# Editing a nanobody against a Pseudomonas UspA domain

Target, a UspA domain-containing protein from Pseudomonas: MQSLMLATDLSSAAEPALRRAAALARKYHCPWFILHVVEDETPQAGQQSAGHLERRMEMLARLAGRAPEIWIEHGDVVDQVMACARWAEVDLLVLGAGSLGGYLRDLPCEMLVVPHARNAKAA

Starting nanobody: QVQLQESGGGLVQPGGSLRLSCTASESVSDFGPMGWYRQISGKERELVARIKLKGDRTDYSDSVKGRFTITRDNTKNTVYLQMNSLKRGDTAVYYCNALASRNYIALNIWGQGTQVTVSS

Predicted complex (target, then binder):
């Protein structure tokens, strides 16, 4: 495993995918990337997303044993996820179920889909 | 505030050469692309060339392979595009593009563009 990428919508429901990606980066002692695609093309939306992840950086680094590189892109989510994974040449793309729902074709690498967090209060 | 500073555009005869440079005002991602796209009048913006700092990857569009060479100076956050054997079809606005990195966060940024005109 040379590297892996997590594509996330930054929702709390996508937290299991983030924790799984961090655990895999720790297990393989490899660089890891967090990709977030902002469909709102305003520059402020990208900066707000960056700020959210920046505030979590110490926790992310502790989970994975190394800080991720965080990529903020604009445009179509599926197109950007595929393009970024191809460019970075990652061995594994990690996604949250329902976060990036739909079909991905011509995958550049192995893909892991992690189910969203369940609502524990429903019990 | 991260900015891309482009230089090297201009007017040149067919068969001539130009060298574009693009410098980021702050650090760029080691793993993200840095390079050029171009917009030929009446067409959508297209990739010309891009380079990865770490891992020695370069991508060229088929229309420029063998004529254009992208290189980088890692100490200056700078990439260069050597454009040889220029043709009238290379006339376009050339835009620098990079993933500018600050505190492990990389954002996609674009230059203002520089005009390259190939005319006899």
């Amino acid at each position: 495993m040379q590297s892996l990428m997590l594509a996330t919508d930054l929702s709390s429901a996508a937290e299991p995918a983030l924790r799984r990606a961090a655990a895999l980066a720790r297990k393989y002692h490899c660089p890891w990337f967090i990709l977030h695609v902002v469909e709102d093309e305003t520059p402020q939306a990208g900066q707000q997303s960056a700020g959210h992840l920046e505030r979590r950086m110490e926790m992310l680094a502790r989970l994975a044993g190394r800080a991720p590189e965080i990529w903020i892109e604009h445009g179509d989510v599926v197109d950007q996820v595929m393009a970024c994974a191809r460019w970075a040449e990652v061995d594994l793309l990690v996604l949250g179920a329902g976060s990036l729902g739909g079909y991905l074709r011509d995958l550049p690498c192995e893909m892991l889909v992690v189910p969203h967090a369940r609502n524990a209060k429903a019990a | 505030q991260v900015q891309l500073q482009e230089s090297g555009g201009g007017l040149v005869q067919p068969g001539g050469s130009l060298r574009l440079s693009c410098t980021a005002s702050e650090s760029v991602s080691d793993f993200g692309p840095m390079g050029w796209y171009r917009q030929i009048s009446g067409k959508e913006r297209e990739l010309v060339a891009r380079i990865k700092l770490k891992g020695d990857r370069t991508d060229y569009s088929d229309s420029v392979k063998g004529r254009f060479t992208i290189t980088r100076d890692n100490t200056k956050n700078t990439v260069y595009l050597q454009m040889n054997s220029l043709k009238r079809g290379d006339t376009a606005v050339y835009y620098c593009n990079a993933l500018a990195s600050r505190n492990y966060i990389a954002l996609n940024i674009w230059g203002q563009g520089t005009q390259v005109t190939v005319s006899s």

The site spans a target strand from E69 to E73, nearby F33, helical residues including A50 and E54, and a patch formed by R86, W87 and E89. The nanobody's CDR3 lies along the strand, CDR2 gathers around W87, and CDR1 reaches both regions. Residues are numbered sequentially along each chain, not by an antibody scheme.

All structures and changes in binding described here are computed, and none has been measured. Each variant is compared with the baseline, the best design so far, beginning with the starting nanobody.

## 1. R57A, D59W and Y104W

In CDR2, R57 hydrogen-bonds to the target's R86 backbone and forms a salt bridge with its E89, while R57 and D59 both touch target W87. In CDR3, Y104 rests against target A67 and pairs backbones with I70.

Predicted affinity is lower, and the baseline stays. The variant cannot be placed reliably on the target, so the loss cannot be traced to any one edit.

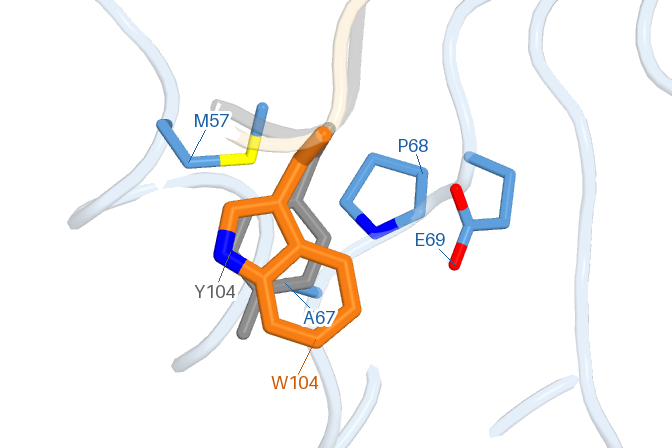
Y104W near target M57, A67, P68 and E69, with the old side chain in gray, the new one in orange and target residues in blue. Each close-up shows one of several predicted models, with close polar atoms joined by dashes; some don't hold up in repeat predictions, and the text doesn't count them.

## 2. R57V

This edit changes only R57, the contact with target R86, W87 and E89.

The result is a predicted loss. Valine still touches W87, but the hydrogen bond and salt bridge disappear, as does binder D59's contact with W87. This short side chain probably adds too little packing to make up for them.

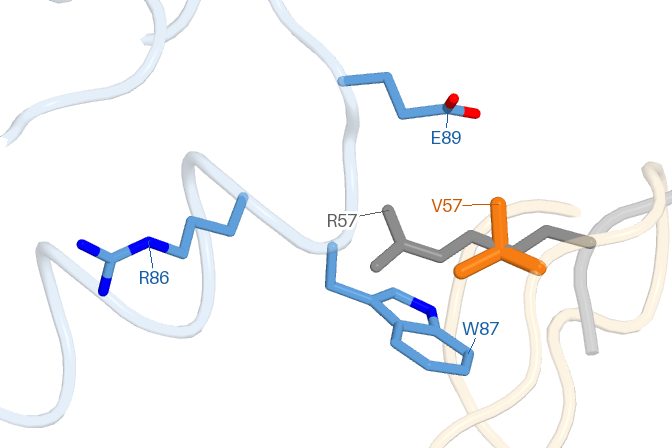
R57V beside target R86, W87 and E89.

## 3. K52I, N103Y and Y104M

K52 in CDR2 lies against target W87, hydrogen-bonds to its backbone and forms a salt bridge with E89. In CDR3, N103 hydrogen-bonds to target E54, and Y104 meets A67 and I70.

Predicted affinity is far lower, with no dependable binding geometry. Isoleucine cannot reproduce lysine's polar bonds, which may matter, but the edits are not separated.

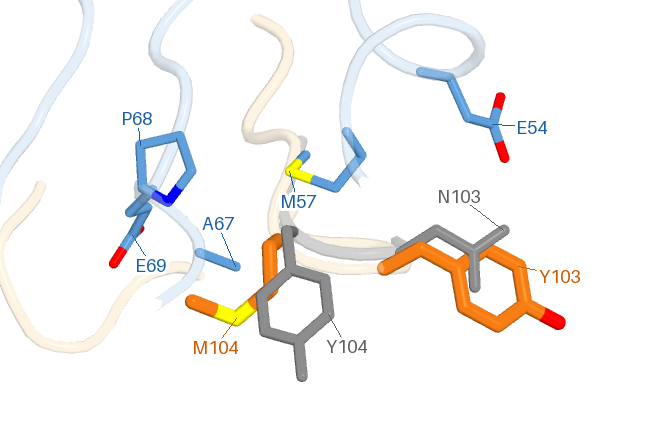
Y104M and N103Y near target E54, M57, A67, P68 and E69.

## 4. I51Y

I51 in CDR2 only grazes target W87.

This single edit brings a large predicted loss and leaves the nanobody's placement uncertain. So faint a contact does not explain that. Position 51 typically points into a nanobody's own core, where tyrosine might disturb the support for CDR2.

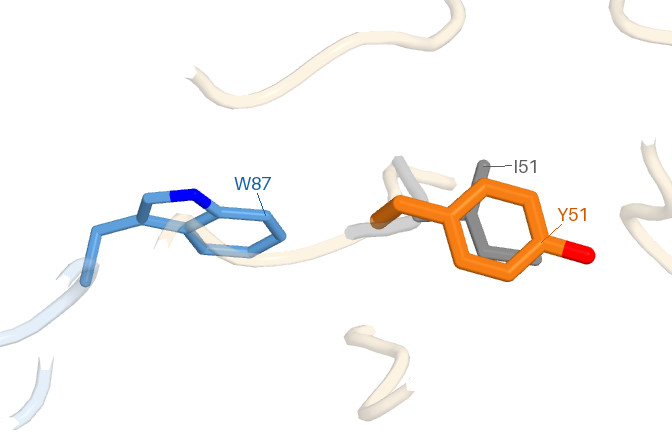
I51Y near target W87, with the variant laid onto the earlier design's pose.

## 5. F31N, S101K and L107W

F31 in CDR1 rests on target F33 and makes a backbone hydrogen bond with W87. In CDR3, S101 has no lasting target contact, and L107 lies against target I72.

Together the edits give a predicted gain, and this variant becomes the baseline. N31 keeps the old contacts and adds a hydrogen bond to target E69, with which K101 forms a salt bridge. W107 only skims I72. Elsewhere, binder Y104 gains contact with target M57, while binder D59 and N108 lose packing against W87 and E73, respectively. Giving acidic E69 complementary partners plausibly helps, though no edit can be credited alone.

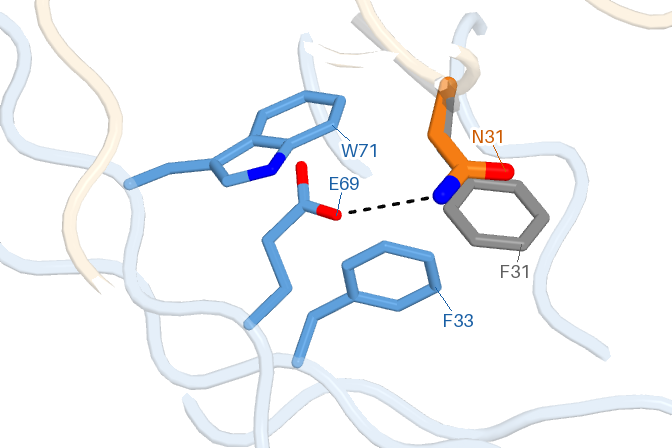
F31N beside target F33, E69 and W71.

## 6. D59E

In the new baseline, D59 in CDR2 makes only slight contact with target W87.

Lengthening this acidic side chain lowers predicted affinity. Glutamate touches W87 just as lightly, so the contacts offer no explanation.

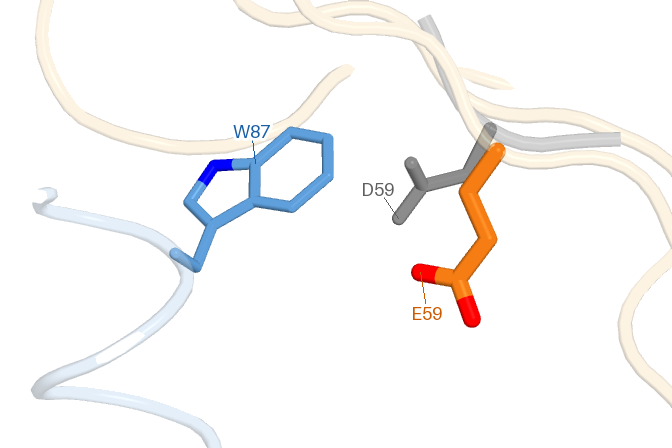
D59E near target W87.

## 7. I51S, I105R and A106Q

I51 in CDR2 brushes target W87. In CDR3, I105 nestles against target A50, E54 and I70, while A106 makes backbone hydrogen bonds with I70 and I72.

A large predicted loss follows, and no trustworthy complex emerges. Polar replacements may suit these nonpolar positions poorly, but their separate effects are unknown.

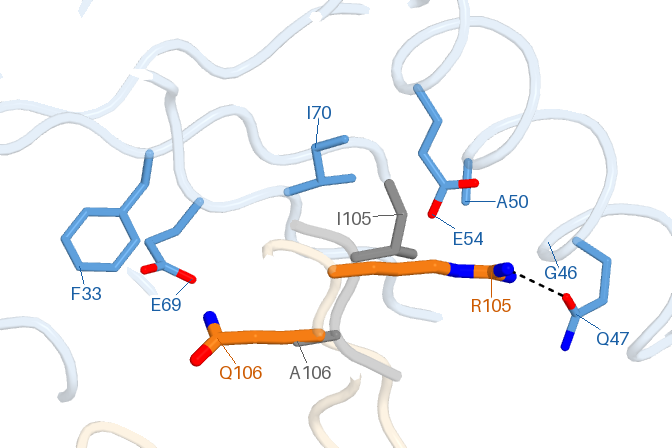
I105R and A106Q among target residues including F33, A50, E54, E69 and I70.

## 8. R50V, K52M and I105K

In CDR2, R50 and K52 both lean on target W87, with K52 also bonding to its backbone and to E89. I105 in CDR3 contacts target A50, E54 and I70.

Predicted affinity falls sharply, and the binding arrangement is unresolved. Removing K52's charge or putting a charge beside target I70 could contribute, as could shortening R50.

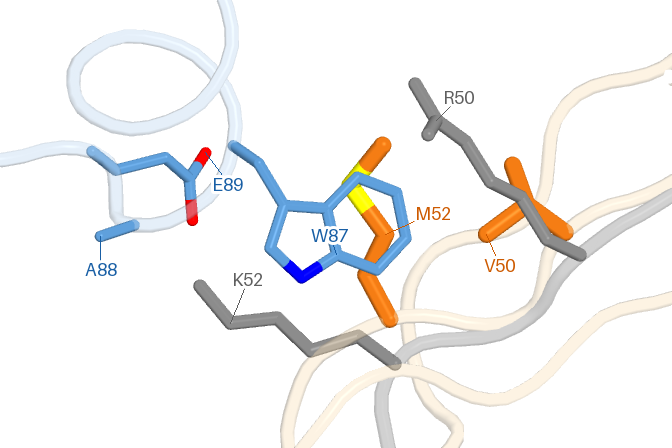
K52M and R50V near target W87, A88 and E89, with the variant laid onto the earlier design's pose.

## 9. N108R

N108 in CDR3 hydrogen-bonds to target E73.

Predicted affinity is essentially unchanged, so the baseline keeps asparagine. Arginine forms a salt bridge with E73 instead. The cost of stripping water from the charges and restraining a long side chain may cancel the added attraction.

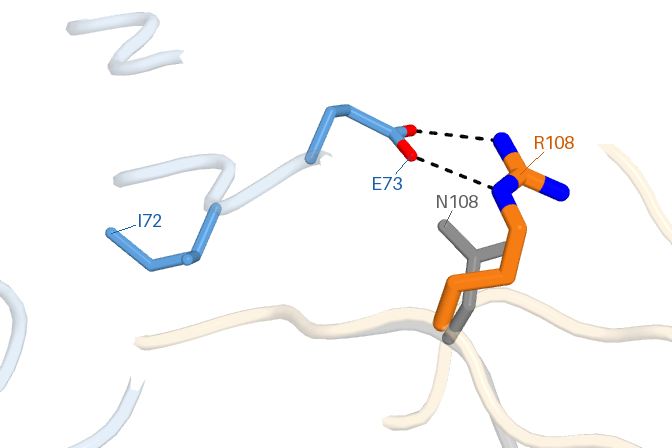
N108R beside target I72 and E73.

## 10. S29H

S29 in CDR1 hydrogen-bonds to target E69.

The variant shows a large predicted loss. Histidine keeps the bond and also presses against E69, but binder N31 loses its contacts with target F33 and E69. The larger ring seems to displace a useful neighbor.

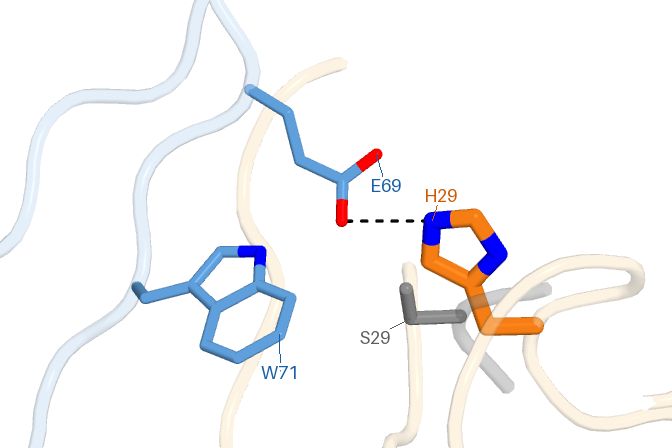
S29H beside target E69 and W71.

## 11. N108D

This edit returns to N108 in CDR3, the hydrogen-bond partner of target E73.

Predicted affinity is much lower. Aspartate gains backbone pairing with target I72 and hydrogen bonds to H74, but sits against the negatively charged E73. Repulsion probably outweighs the new bonds, which fits the tolerance of both neutral asparagine and positive arginine here.

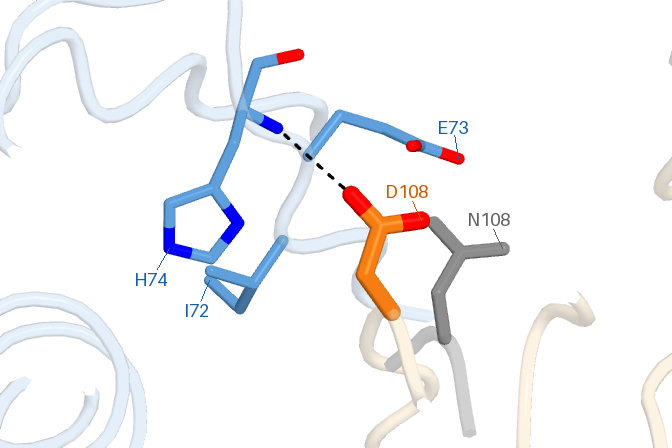
N108D beside target I72, E73 and H74.

## 12. R57L

In the current baseline, R57 in CDR2 hydrogen-bonds to the target's R86 backbone and touches W87, but no longer has its salt bridge with E89.

Predicted affinity is higher, and the variant becomes the baseline. Leucine lies against both R86 and W87. Binder D59 regains its packing with W87, although binder N31 loses its backbone bond to that residue. Leucine reaches farther than valine and may cover this patch better. Valine, however, was tried when there was still a salt bridge to lose.

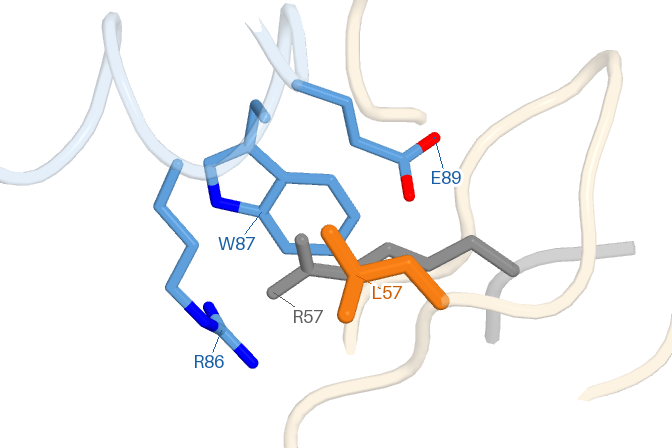
R57L beside target R86, W87 and E89.

## 13. G32A, L99Q and A106G

G32 in CDR1 lightly touches target W71, while L99 and A106 in CDR3 sit firmly against it. A106 also pairs backbones with target I70 and I72.

The predicted loss is large, and the variant has no reliable placement. Less nonpolar cover for W71 and a more flexible CDR3 are possible causes, though none of the edits is isolated.

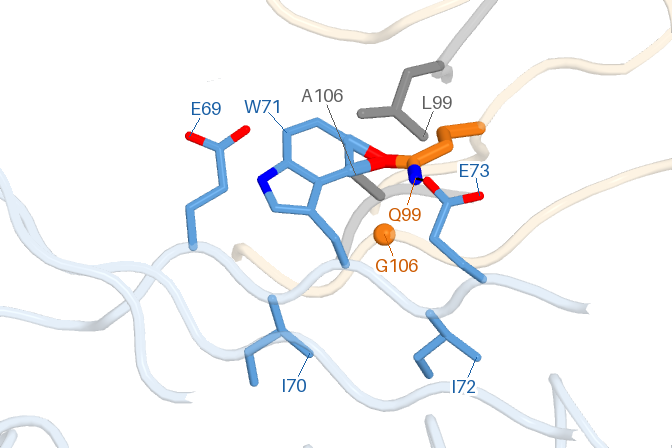
A106G and L99Q along the target strand from E69 to E73.

## 14. N31Y, K52R and Y104F

N31 in CDR1 touches target F33 and hydrogen-bonds to E69. K52 in CDR2 engages target W87 and E89, and Y104 in CDR3 contacts target M57, A67 and the I70 backbone.

Predicted affinity is lower. R52 preserves lysine's interactions and adds packing against E89. Y31 keeps F33 and reaches target W71 but gives up the E69 bond, while F104 loses M57. Either lost contact could contribute.

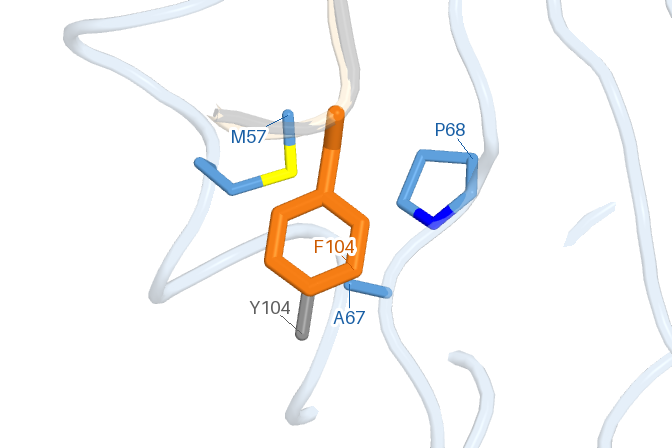
Y104F beside target M57, A67 and P68.

## 15. N103G

N103 in CDR3 now has only glancing contact with target E54 and M57.

Removing its side chain leaves predicted affinity about level, and the baseline stands. Glycine makes no persistent target contact, suggesting that asparagine contributes little here.

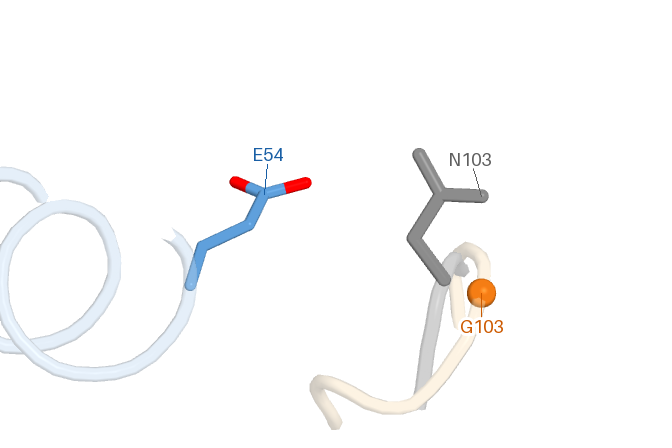
N103G near target E54.

## 16. G32Y

G32 in CDR1 just reaches target W71.

The outcome is a predicted loss. Tyrosine lies against target W71 and E73 and hydrogen-bonds to E73. Binder N31 also gains contact with W71, but binder L57 loses target R86. Fitting the ring may shift the nanobody or strain a loop that favors glycine.

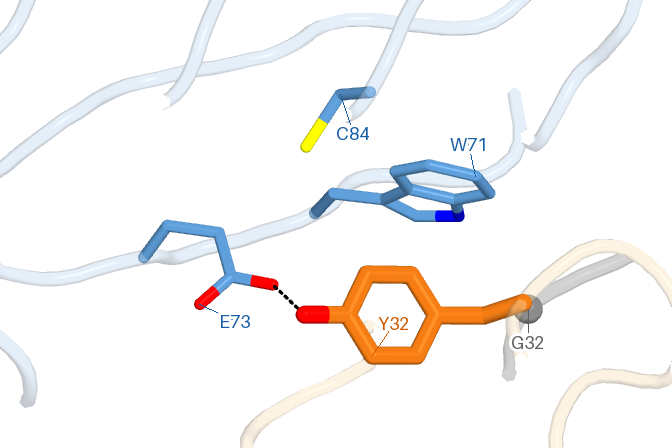
G32Y beside target W71, E73 and C84.

## The resulting design

The best design is variant 12, carrying F31N, R57L, S101K and L107W. Its predicted affinity is far higher than that of the starting nanobody, and its interface is modelled with confidence.

Final sequence: QVQLQESGGGLVQPGGSLRLSCTASESVSDNGPMGWYRQISGKERELVARIKLKGDLTDYSDSVKGRFTITRDNTKNTVYLQMNSLKRGDTAVYYCNALAKRNYIAWNIWGQGTQVTVSS

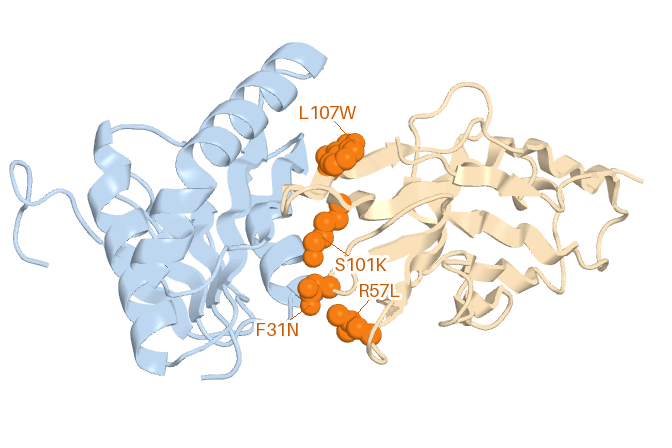
The final complex, with the target in pale blue, the binder in pale orange and side chains that differ from the start as orange spheres.

## What this target wants from a binder

Around target W87, the predictions favor close cover from binder P33, R50, K52, L57 and D59. Leucine at 57 also meets target R86, while K52 and D59 form salt bridges with target E89 and R86, respectively.

Along the target strand, they favor keeping the backbone pairing of binder Y104 and A106, with nonpolar I105 against target I70 and L99 against W71. The side-chain evidence here comes from combined edits and is less certain.

The target's acidic residues appear to prefer hydrogen-bond donors or positive charges. E69 is served by small, polar S29 and N31 alongside K101, and E73 accepts asparagine or arginine at binder position 108. Binder position 103 can do without its side chain.

The predictions disfavor aspartate at binder position 108, glutamate at 59, valine at 57, and bulky rings at 29, 32 or 51. Extra contacts alone do not ensure a predicted gain, especially when they introduce repulsion or cost another residue its partners.